Changing a nanobody against a bacterial pyrimidine/purine nucleoside phosphorylase

A tyrosine on one strand of this bacterial pyrimidine/purine nucleoside phosphorylase meets several residues of the starting nanobody's CDR3 loop, with a phenylalanine beside it and charged side chains nearby. All structures here are models, and every statement about binding comes from prediction, with nothing measured.

Target: MSEPTSTYANVTLDPRANVYFDGKCVSHNFHLADGTRKSAGVILPATLNFGTVAPEVMELHSGACRVRLAGGEDWTSYGAGDSFSVPGDSSFDIEVTEAVSYVCHYG

Starting nanobody: QVQLQESGGGLEQPGGSLRLSCATSGVTYKLLSRGWYRQAPGKQRELVATFVGDGPPKYADFVEGRFTISRDNAKNTVYLQMNGLRPEDTAVYYCHAAFGVLYGDRSEQYWGQGTQVTVSS

Predicted structure:
Amino acid sequence: MSEPTSTYANVTLDPRANVYFDGKCVSHNFHLADGTRKSAGVILPATLNFGTVAPEVMELHSGACRVRLAGGEDWTSYGAGDSFSVPGDSSFDIEVTEAVSYVCHYG
Amino acid sequence: QVQLQESGGGLEQPGGSLRLSCATSGVTYKLLSRGWYRQAPGKQRELVATFVGDGPPKYADFVEGRFTISRDNAKNTVYLQMNGLRPEDTAVYYCHAAFGVLYGDRSEQYWGQGTQVTVSS
Repeated sequence: MSEPTSTYANVTLDPRANVYFDGKCVSHNFHLADGTRKSAGVILPATLNFGTVAPEVMELHSGACRVRLAGGEDWTSYGAGDSFSVPGDSSFDIEVTEAVSYVCHYG
Repeated sequence: QVQLQESGGGLEQPGGSLRLSCATSGVTYKLLSRGWYRQAPGKQRELVATFVGDGPPKYADFVEGRFTISRDNAKNTVYLQMNGLRPEDTAVYYCHAAFGVLYGDRSEQYWGQGTQVTVSS
């Protein structure tokens, strides 16, 4: 049983979206009152390869996917309530079978 | 959608030469890097050579001056001239491109299908 979805109050939302892969993934940056940057986004069904700059923790709130990190061969399945980490300056493959909504934590 | 198509692989003798080509089709926001990786049987994929932005190309240490990456921006094509081939250069060579977005940290990563380079002993 997944935890209740958390909400974010009093954030500074950047209304300009990042659009990846012709719309297969869309996200918006937002900042907490203390300046912490996060992003919220959706990934539609597709298999995509993302490169990272900062380390990321992907907190999933809906959907179904599996992820393979750079340098590995194994896929791990994730759904609502799960999280996975990606190193900075790296990459990951994500295969989405049911549209994923997420919050991404940086650093 | 962006697609990468490699060509130019094949069988060569030690000391020989091959020229790989990779054409890019499709458009997206901003090219960050484009170049070549390789993967030998039982080994992890490794960088060979790449252009990063408008800067000079970067090469892996094992290249030792034997390979030269070049580009023809009018044809959206990158090349790898491979001279002084050695049996240890035997691998599948992959074209790779990374594209950025306006306000995010992540990049979009694209890979070609690979082209086999075999250097006989």

Numbering is sequential along each chain. Changed residues always belong to the binder, and the partners they touch belong to the target. Each variant is compared with the baseline, the best design so far.

The first variant combines Arg106→Tyr and Ser107→Tyr in CDR3. Arg106 packs against target Tyr20 and Phe50, forms a salt bridge with Glu56 and hydrogen-bonds to Tyr102, while Ser107 pairs backbones with Gly51. Predicted binding is reduced. The binder's Tyr106 reaches Thr52 and Phe92 and hydrogen-bonds to Glu56, and Tyr107 lies against Gly51 and Thr52. The added packing may not repay the lost salt bridge, or two large rings may crowd the loop.

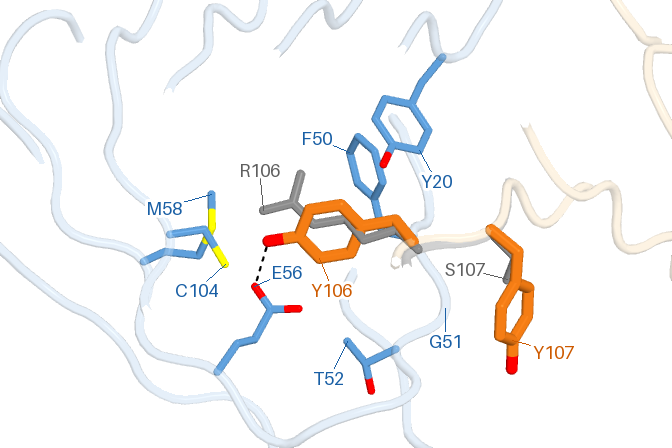
Arg106→Tyr and Ser107→Tyr near target Tyr20, Phe50, Gly51 and Glu56, with old side chains gray, new ones orange and target residues blue. Throughout, dashed lines are the polar contacts of just the one model drawn; the text goes by what most predictions agree on, which may be fewer bonds.

Gln109→Thr shortens a residue that pairs backbones with target Asn49 and rests on Asn49, Phe50 and Gly51. The change is predicted to be deleterious. Threonine adds hydrogen bonds to Asn49 but loses the packing, which probably matters more. Binder Asp105 also ends up near the like-charged Glu56.

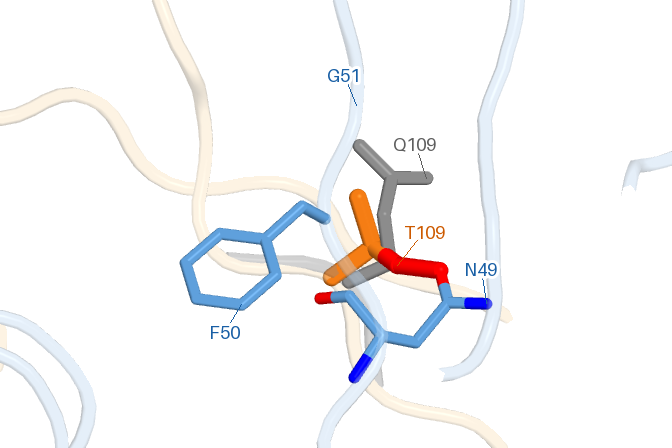
Gln109→Thr beside target Asn49, Phe50 and Gly51.

Gln109→Thr is next paired with Tyr103→Gly, removing a ring that lies against target Arg16. Predicted binding is greatly reduced. Gly103 keeps the backbone hydrogen bond to Asn29, and Thr109 behaves as before. The steeper fall than with Thr109 alone points to the lost ring, or to glycine loosening the loop.

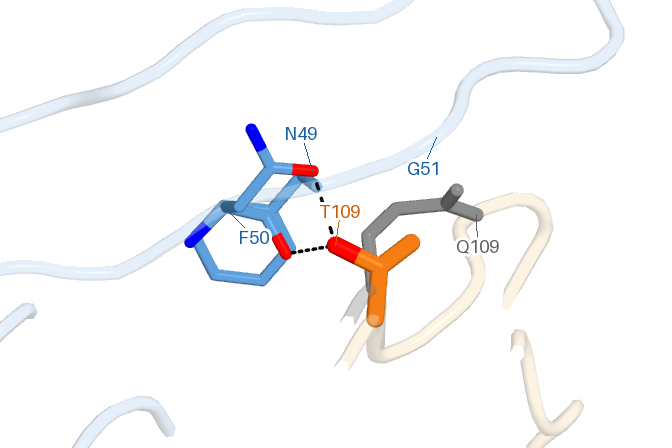
Gln109→Thr, one change of this pair, with target Asn49, Phe50 and Gly51.

Asp105→Tyr, Arg106→His and Gln109→His come together. They replace the salt-bridge partners of target Arg37 and Glu56 and the glutamine lying along Asn49 to Gly51. Predicted binding is improved, and all three enter the baseline. Tyr105 packs against Asn29, Arg37 and target Tyr106. His106 fits among Tyr20, Phe50 and that same tyrosine, hydrogen-bonding to Glu56. Both backbones now bond to Tyr20. His109 bonds to Asn49 and packs there, and Tyr103 gains a hydrogen bond to Arg16. Polar rings seem to suit this mixed aromatic and charged surface, though no single change can be credited.

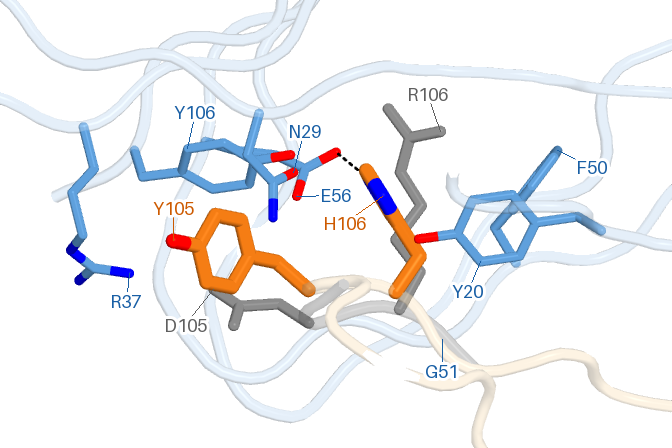
Arg106→His and Asp105→Tyr among target Tyr20, Arg37, Phe50, Glu56 and Tyr106.

Tyr103→Arg and Glu108→Asp alter the ring on target Arg16 and a glutamate that packs against Tyr20 and Phe21 and bonds to the Phe21 backbone. The pair is predicted to be strongly deleterious. The model cannot place this binder reliably, so its contacts are unknown. Arginine might repel Arg16, and aspartate might fall short of Phe21.

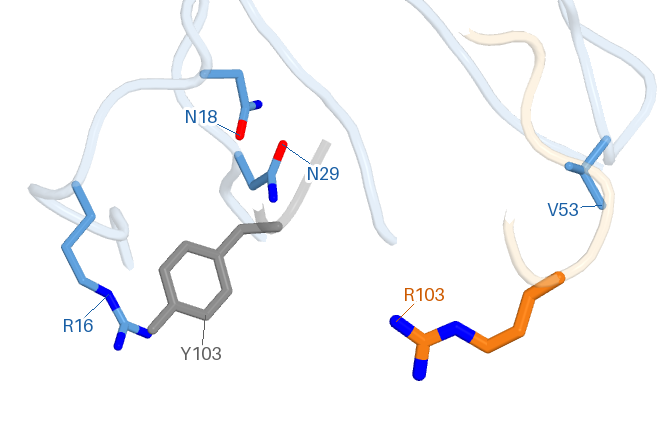
Tyr103→Arg, laid onto the earlier design's pose, near target Arg16, Asn18 and Asn29.

Another variant carries Gly104→Asp, Tyr105→Leu and Tyr110→His. In the baseline, the Gly104 backbone bonds to target Asn18, Tyr105 covers Asn29, Arg37 and Tyr106, and Tyr110 rests on Phe21. Predicted binding is reduced. Asp104 gains a salt bridge with Arg37 and two hydrogen bonds, and His110 stays on Phe21. However, Leu105 only grazes the target, and His106 loses its hold on Phe50 and its backbone bond to Tyr20. Those losses plausibly outweigh the gains.

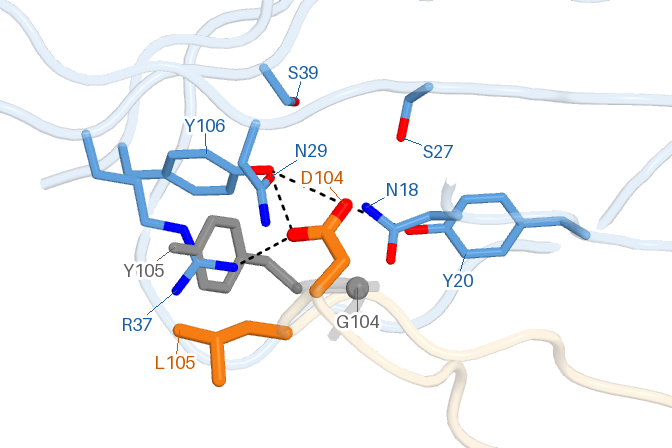
Gly104→Asp and Tyr105→Leu near target Asn18, Tyr20, Arg37 and Tyr106.

Ser107→Gly trims a residue whose contact is its backbone pairing with target Gly51. A large reduction in binding is predicted. The pairing survives, so contacts do not explain the result. Glycine may make this stretch too flexible.

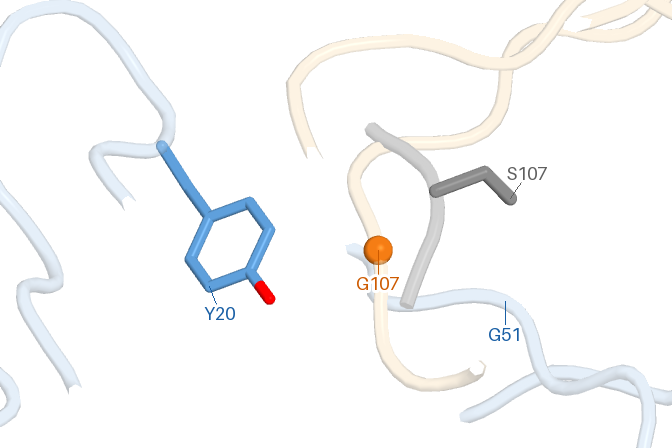
Ser107→Gly near target Tyr20 and Gly51.

Tyr110→Phe takes the hydroxyl off the ring that packs against target Phe21. This is predicted to be strongly deleterious, and no dependable model of the complex emerges. The hydroxyl has no identified target partner in the baseline, so the cause is unclear.

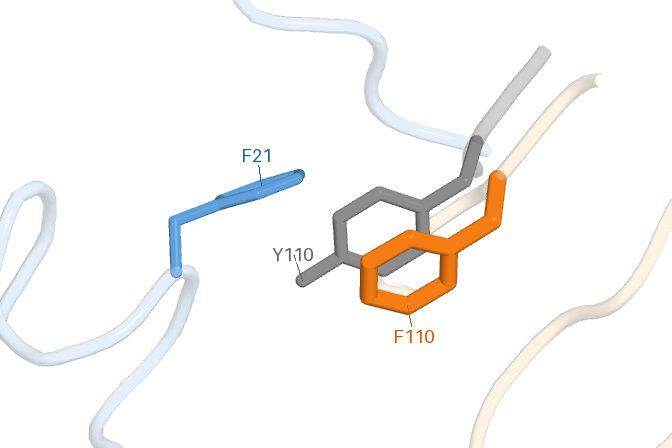
Tyr110→Phe beside target Phe21.

Leu102→Pro changes a CDR3 residue that only brushes target Asn18. It is predicted to be beneficial and is carried forward. Proline is just as peripheral, lightly touching Ala17 and Asn18. Its restricted backbone may help hold the loop in its bound shape.

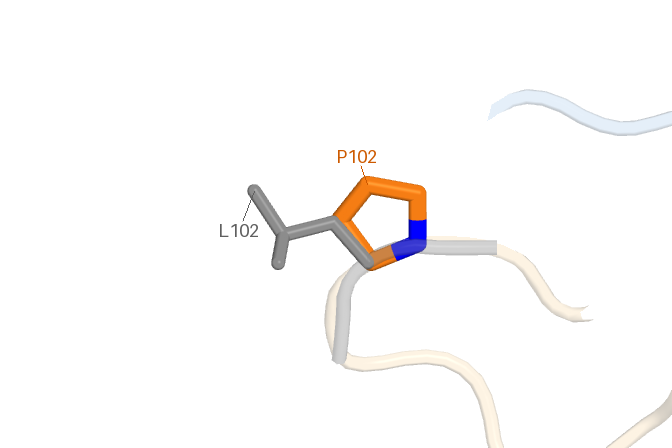
Leu102→Pro, with no target residue close enough to draw.

Tyr103→Ile, Gly104→Thr and Tyr105→His replace the ring on target Arg16, the glycine bonded to Asn18 and the ring across Asn29, Arg37 and Tyr106. Predicted binding is sharply reduced. Thr104 finds contacts with Asn18 and Tyr20, and His105 pairs backbones with Val53. Yet the packing of both tyrosines disappears, along with the backbone bonds from 105 and 106 to Tyr20, which probably accounts for the drop.

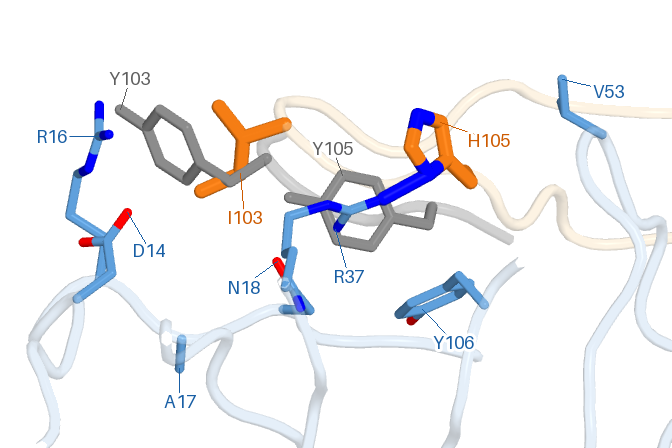
Tyr105→His and Tyr103→Ile near target Arg16, Arg37, Val53 and Tyr106.

Lys30→Arg in CDR1 and Gly100→Ala in CDR3 involve residues with no lasting target contact. Predicted binding is improved, and both join the baseline. Neither new residue settles on the target, but binder Tyr29 gains a hydrogen bond to the Val19 backbone. The effect is probably indirect, perhaps through loop shape, and could come from either change.

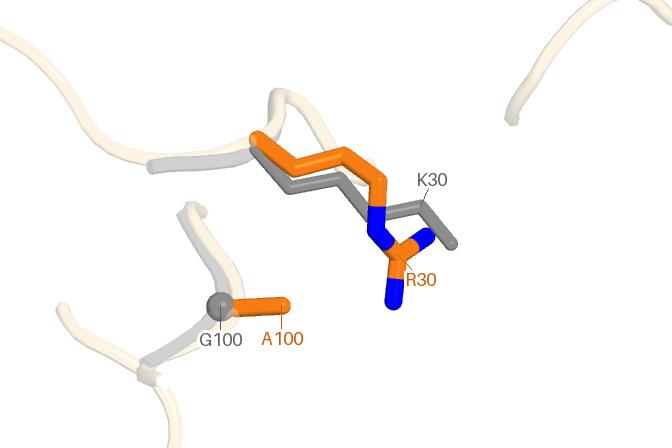
Lys30→Arg and Gly100→Ala, with no target residue near enough to show.

Ser107→Gly is tried on this baseline, where serine still pairs backbones with target Gly51. The prediction is reduced binding. The pairing again persists, while binder Tyr29 loses its bond to Val19. Added flexibility would fit both glycine results.

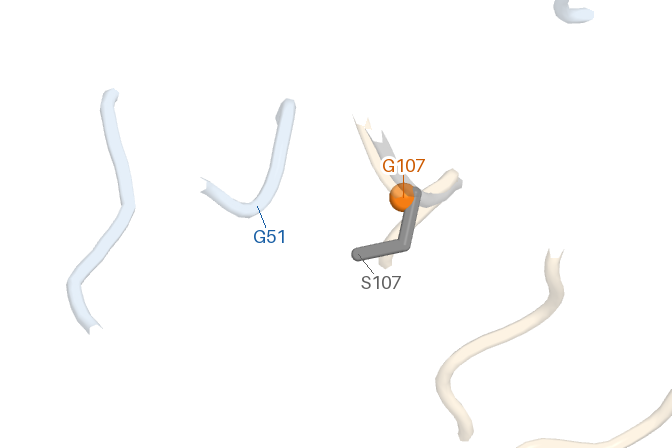
Ser107→Gly opposite target Gly51.

Pro102→Leu and Tyr105→Asp restore two starting residues, replacing the proline near target Ala17 and Asn18 and the ring over Arg37. Together they are predicted to be strongly deleterious. Asp105 regains its salt bridge and touches target Tyr106, but loses the Asn29 packing and the backbone bond to Tyr20. The Val19 bond also goes. Charge pairing apparently cannot make up for losing both ring and proline.

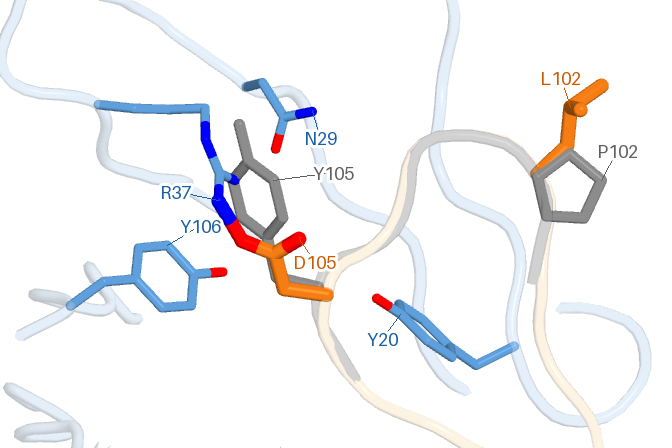
Tyr105→Asp and Pro102→Leu, with target Tyr20, Asn29, Arg37 and Tyr106.

Tyr29→His, Tyr105→Asp and His109→Gln affect the residues contacting target Val19, Arg37 and Asn49, respectively. Predicted binding is reduced. His29 hardly reaches Val19, and Gln109 gives up a hydrogen bond to Asn49 while picking up Phe50. Asp105 has both its salt bridge and the backbone bond to Tyr20, but covers less surface than tyrosine. Any of these losses may contribute.

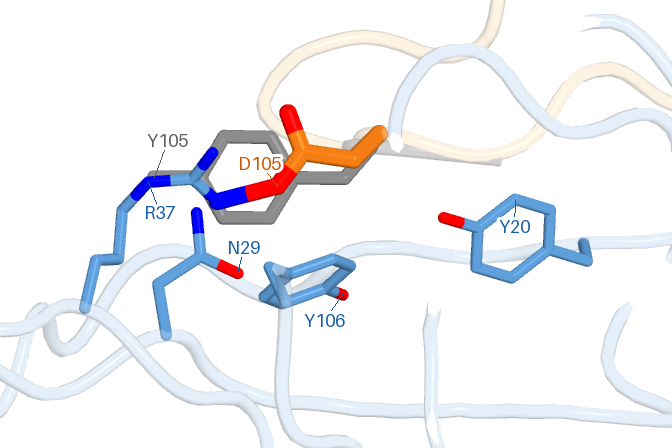
Tyr105→Asp among target Tyr20, Asn29, Arg37 and Tyr106.

Gly104→Leu and Tyr105→Thr replace the glycine bonded to target Asn18 and the tyrosine spanning Asn29, Arg37 and Tyr106. Predicted binding is much reduced. Leu104 merely skims Arg37, Thr105 packs only against target Tyr106, and the backbone bonds to Asn18 and Tyr20 vanish. Moving the bulk by one position seems to unseat the loop.

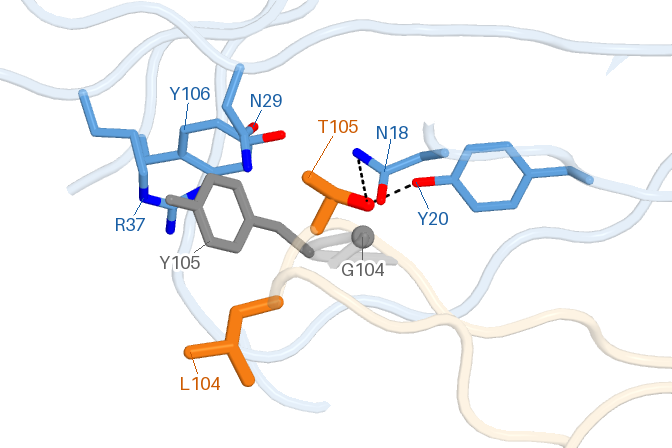
Tyr105→Thr and Gly104→Leu near target Asn18, Tyr20, Arg37 and Tyr106.

Tyr103→Gln and His106→Ile remove the ring on target Arg16 and the one among Tyr20, Phe50, Glu56 and Tyr106. The combination is predicted to be strongly deleterious. Gln103 still lies against Arg16, and Ile106 against Tyr20 and Phe50. Isoleucine cannot hydrogen-bond to Glu56, however, and both 105 and 106 lose their backbone bonds to Tyr20. This suggests that the spot needs a polar group as well as packing.

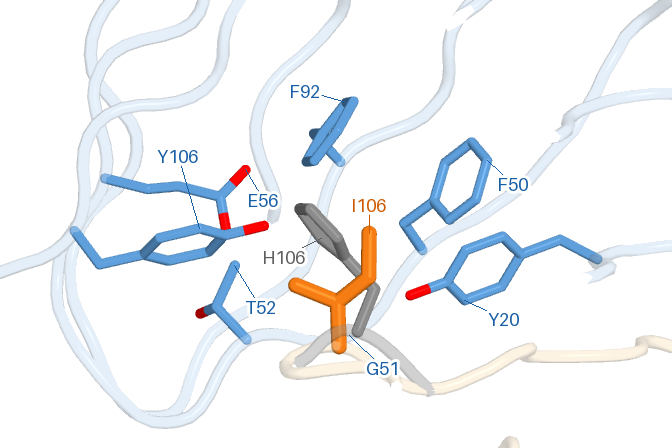
His106→Ile among target Tyr20, Phe50, Glu56 and Tyr106.

The best design overall carries Lys30→Arg, Gly100→Ala, Leu102→Pro, Asp105→Tyr, Arg106→His and Gln109→His. Its modelled interface is confident, and its predicted binding is greatly improved over the start.

Final nanobody: QVQLQESGGGLEQPGGSLRLSCATSGVTYRLLSRGWYRQAPGKQRELVATFVGDGPPKYADFVEGRFTISRDNAKNTVYLQMNGLRPEDTAVYYCHAAFAVPYGYHSEHYWGQGTQVTVSS

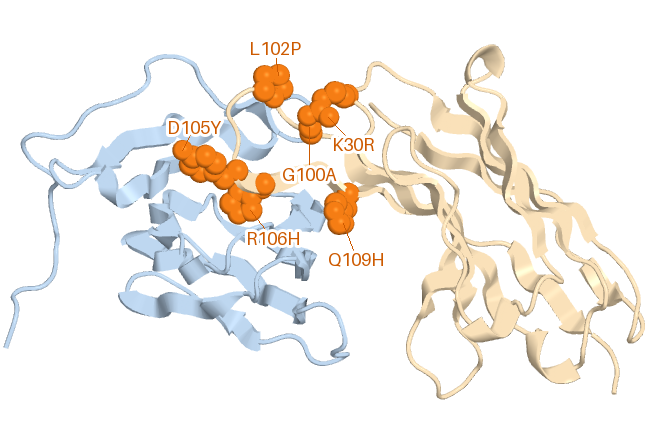
The final complex, with the target pale blue, the binder pale orange and side chains that differ from the start as orange spheres.

The predictions favor a CDR3 that wraps around target Tyr20 and pairs backbones with Asn49 and Gly51. On the binder, they favor tyrosine at 103 against Arg16, tyrosine at 105 across Asn29, Arg37 and target Tyr106, and a compact polar ring at 106 that reaches Glu56. Histidine at 109 offers both packing and hydrogen bonding at Asn49, while Glu108 and Tyr110 hold Phe21. Proline at 102, the Arg30 and Ala100 pair, and Tyr29 bonded to Val19 appear to give support, and glycine remains the preferred residue at 104. The predictions disfavor glycine at 103 or 107, threonine at 109, phenylalanine at 110, and trading the ring at 105 for a salt bridge. The preferences at 29, 104, 105, 106 and 108, and for histidine at 109, are less certain because they rest on combined changes.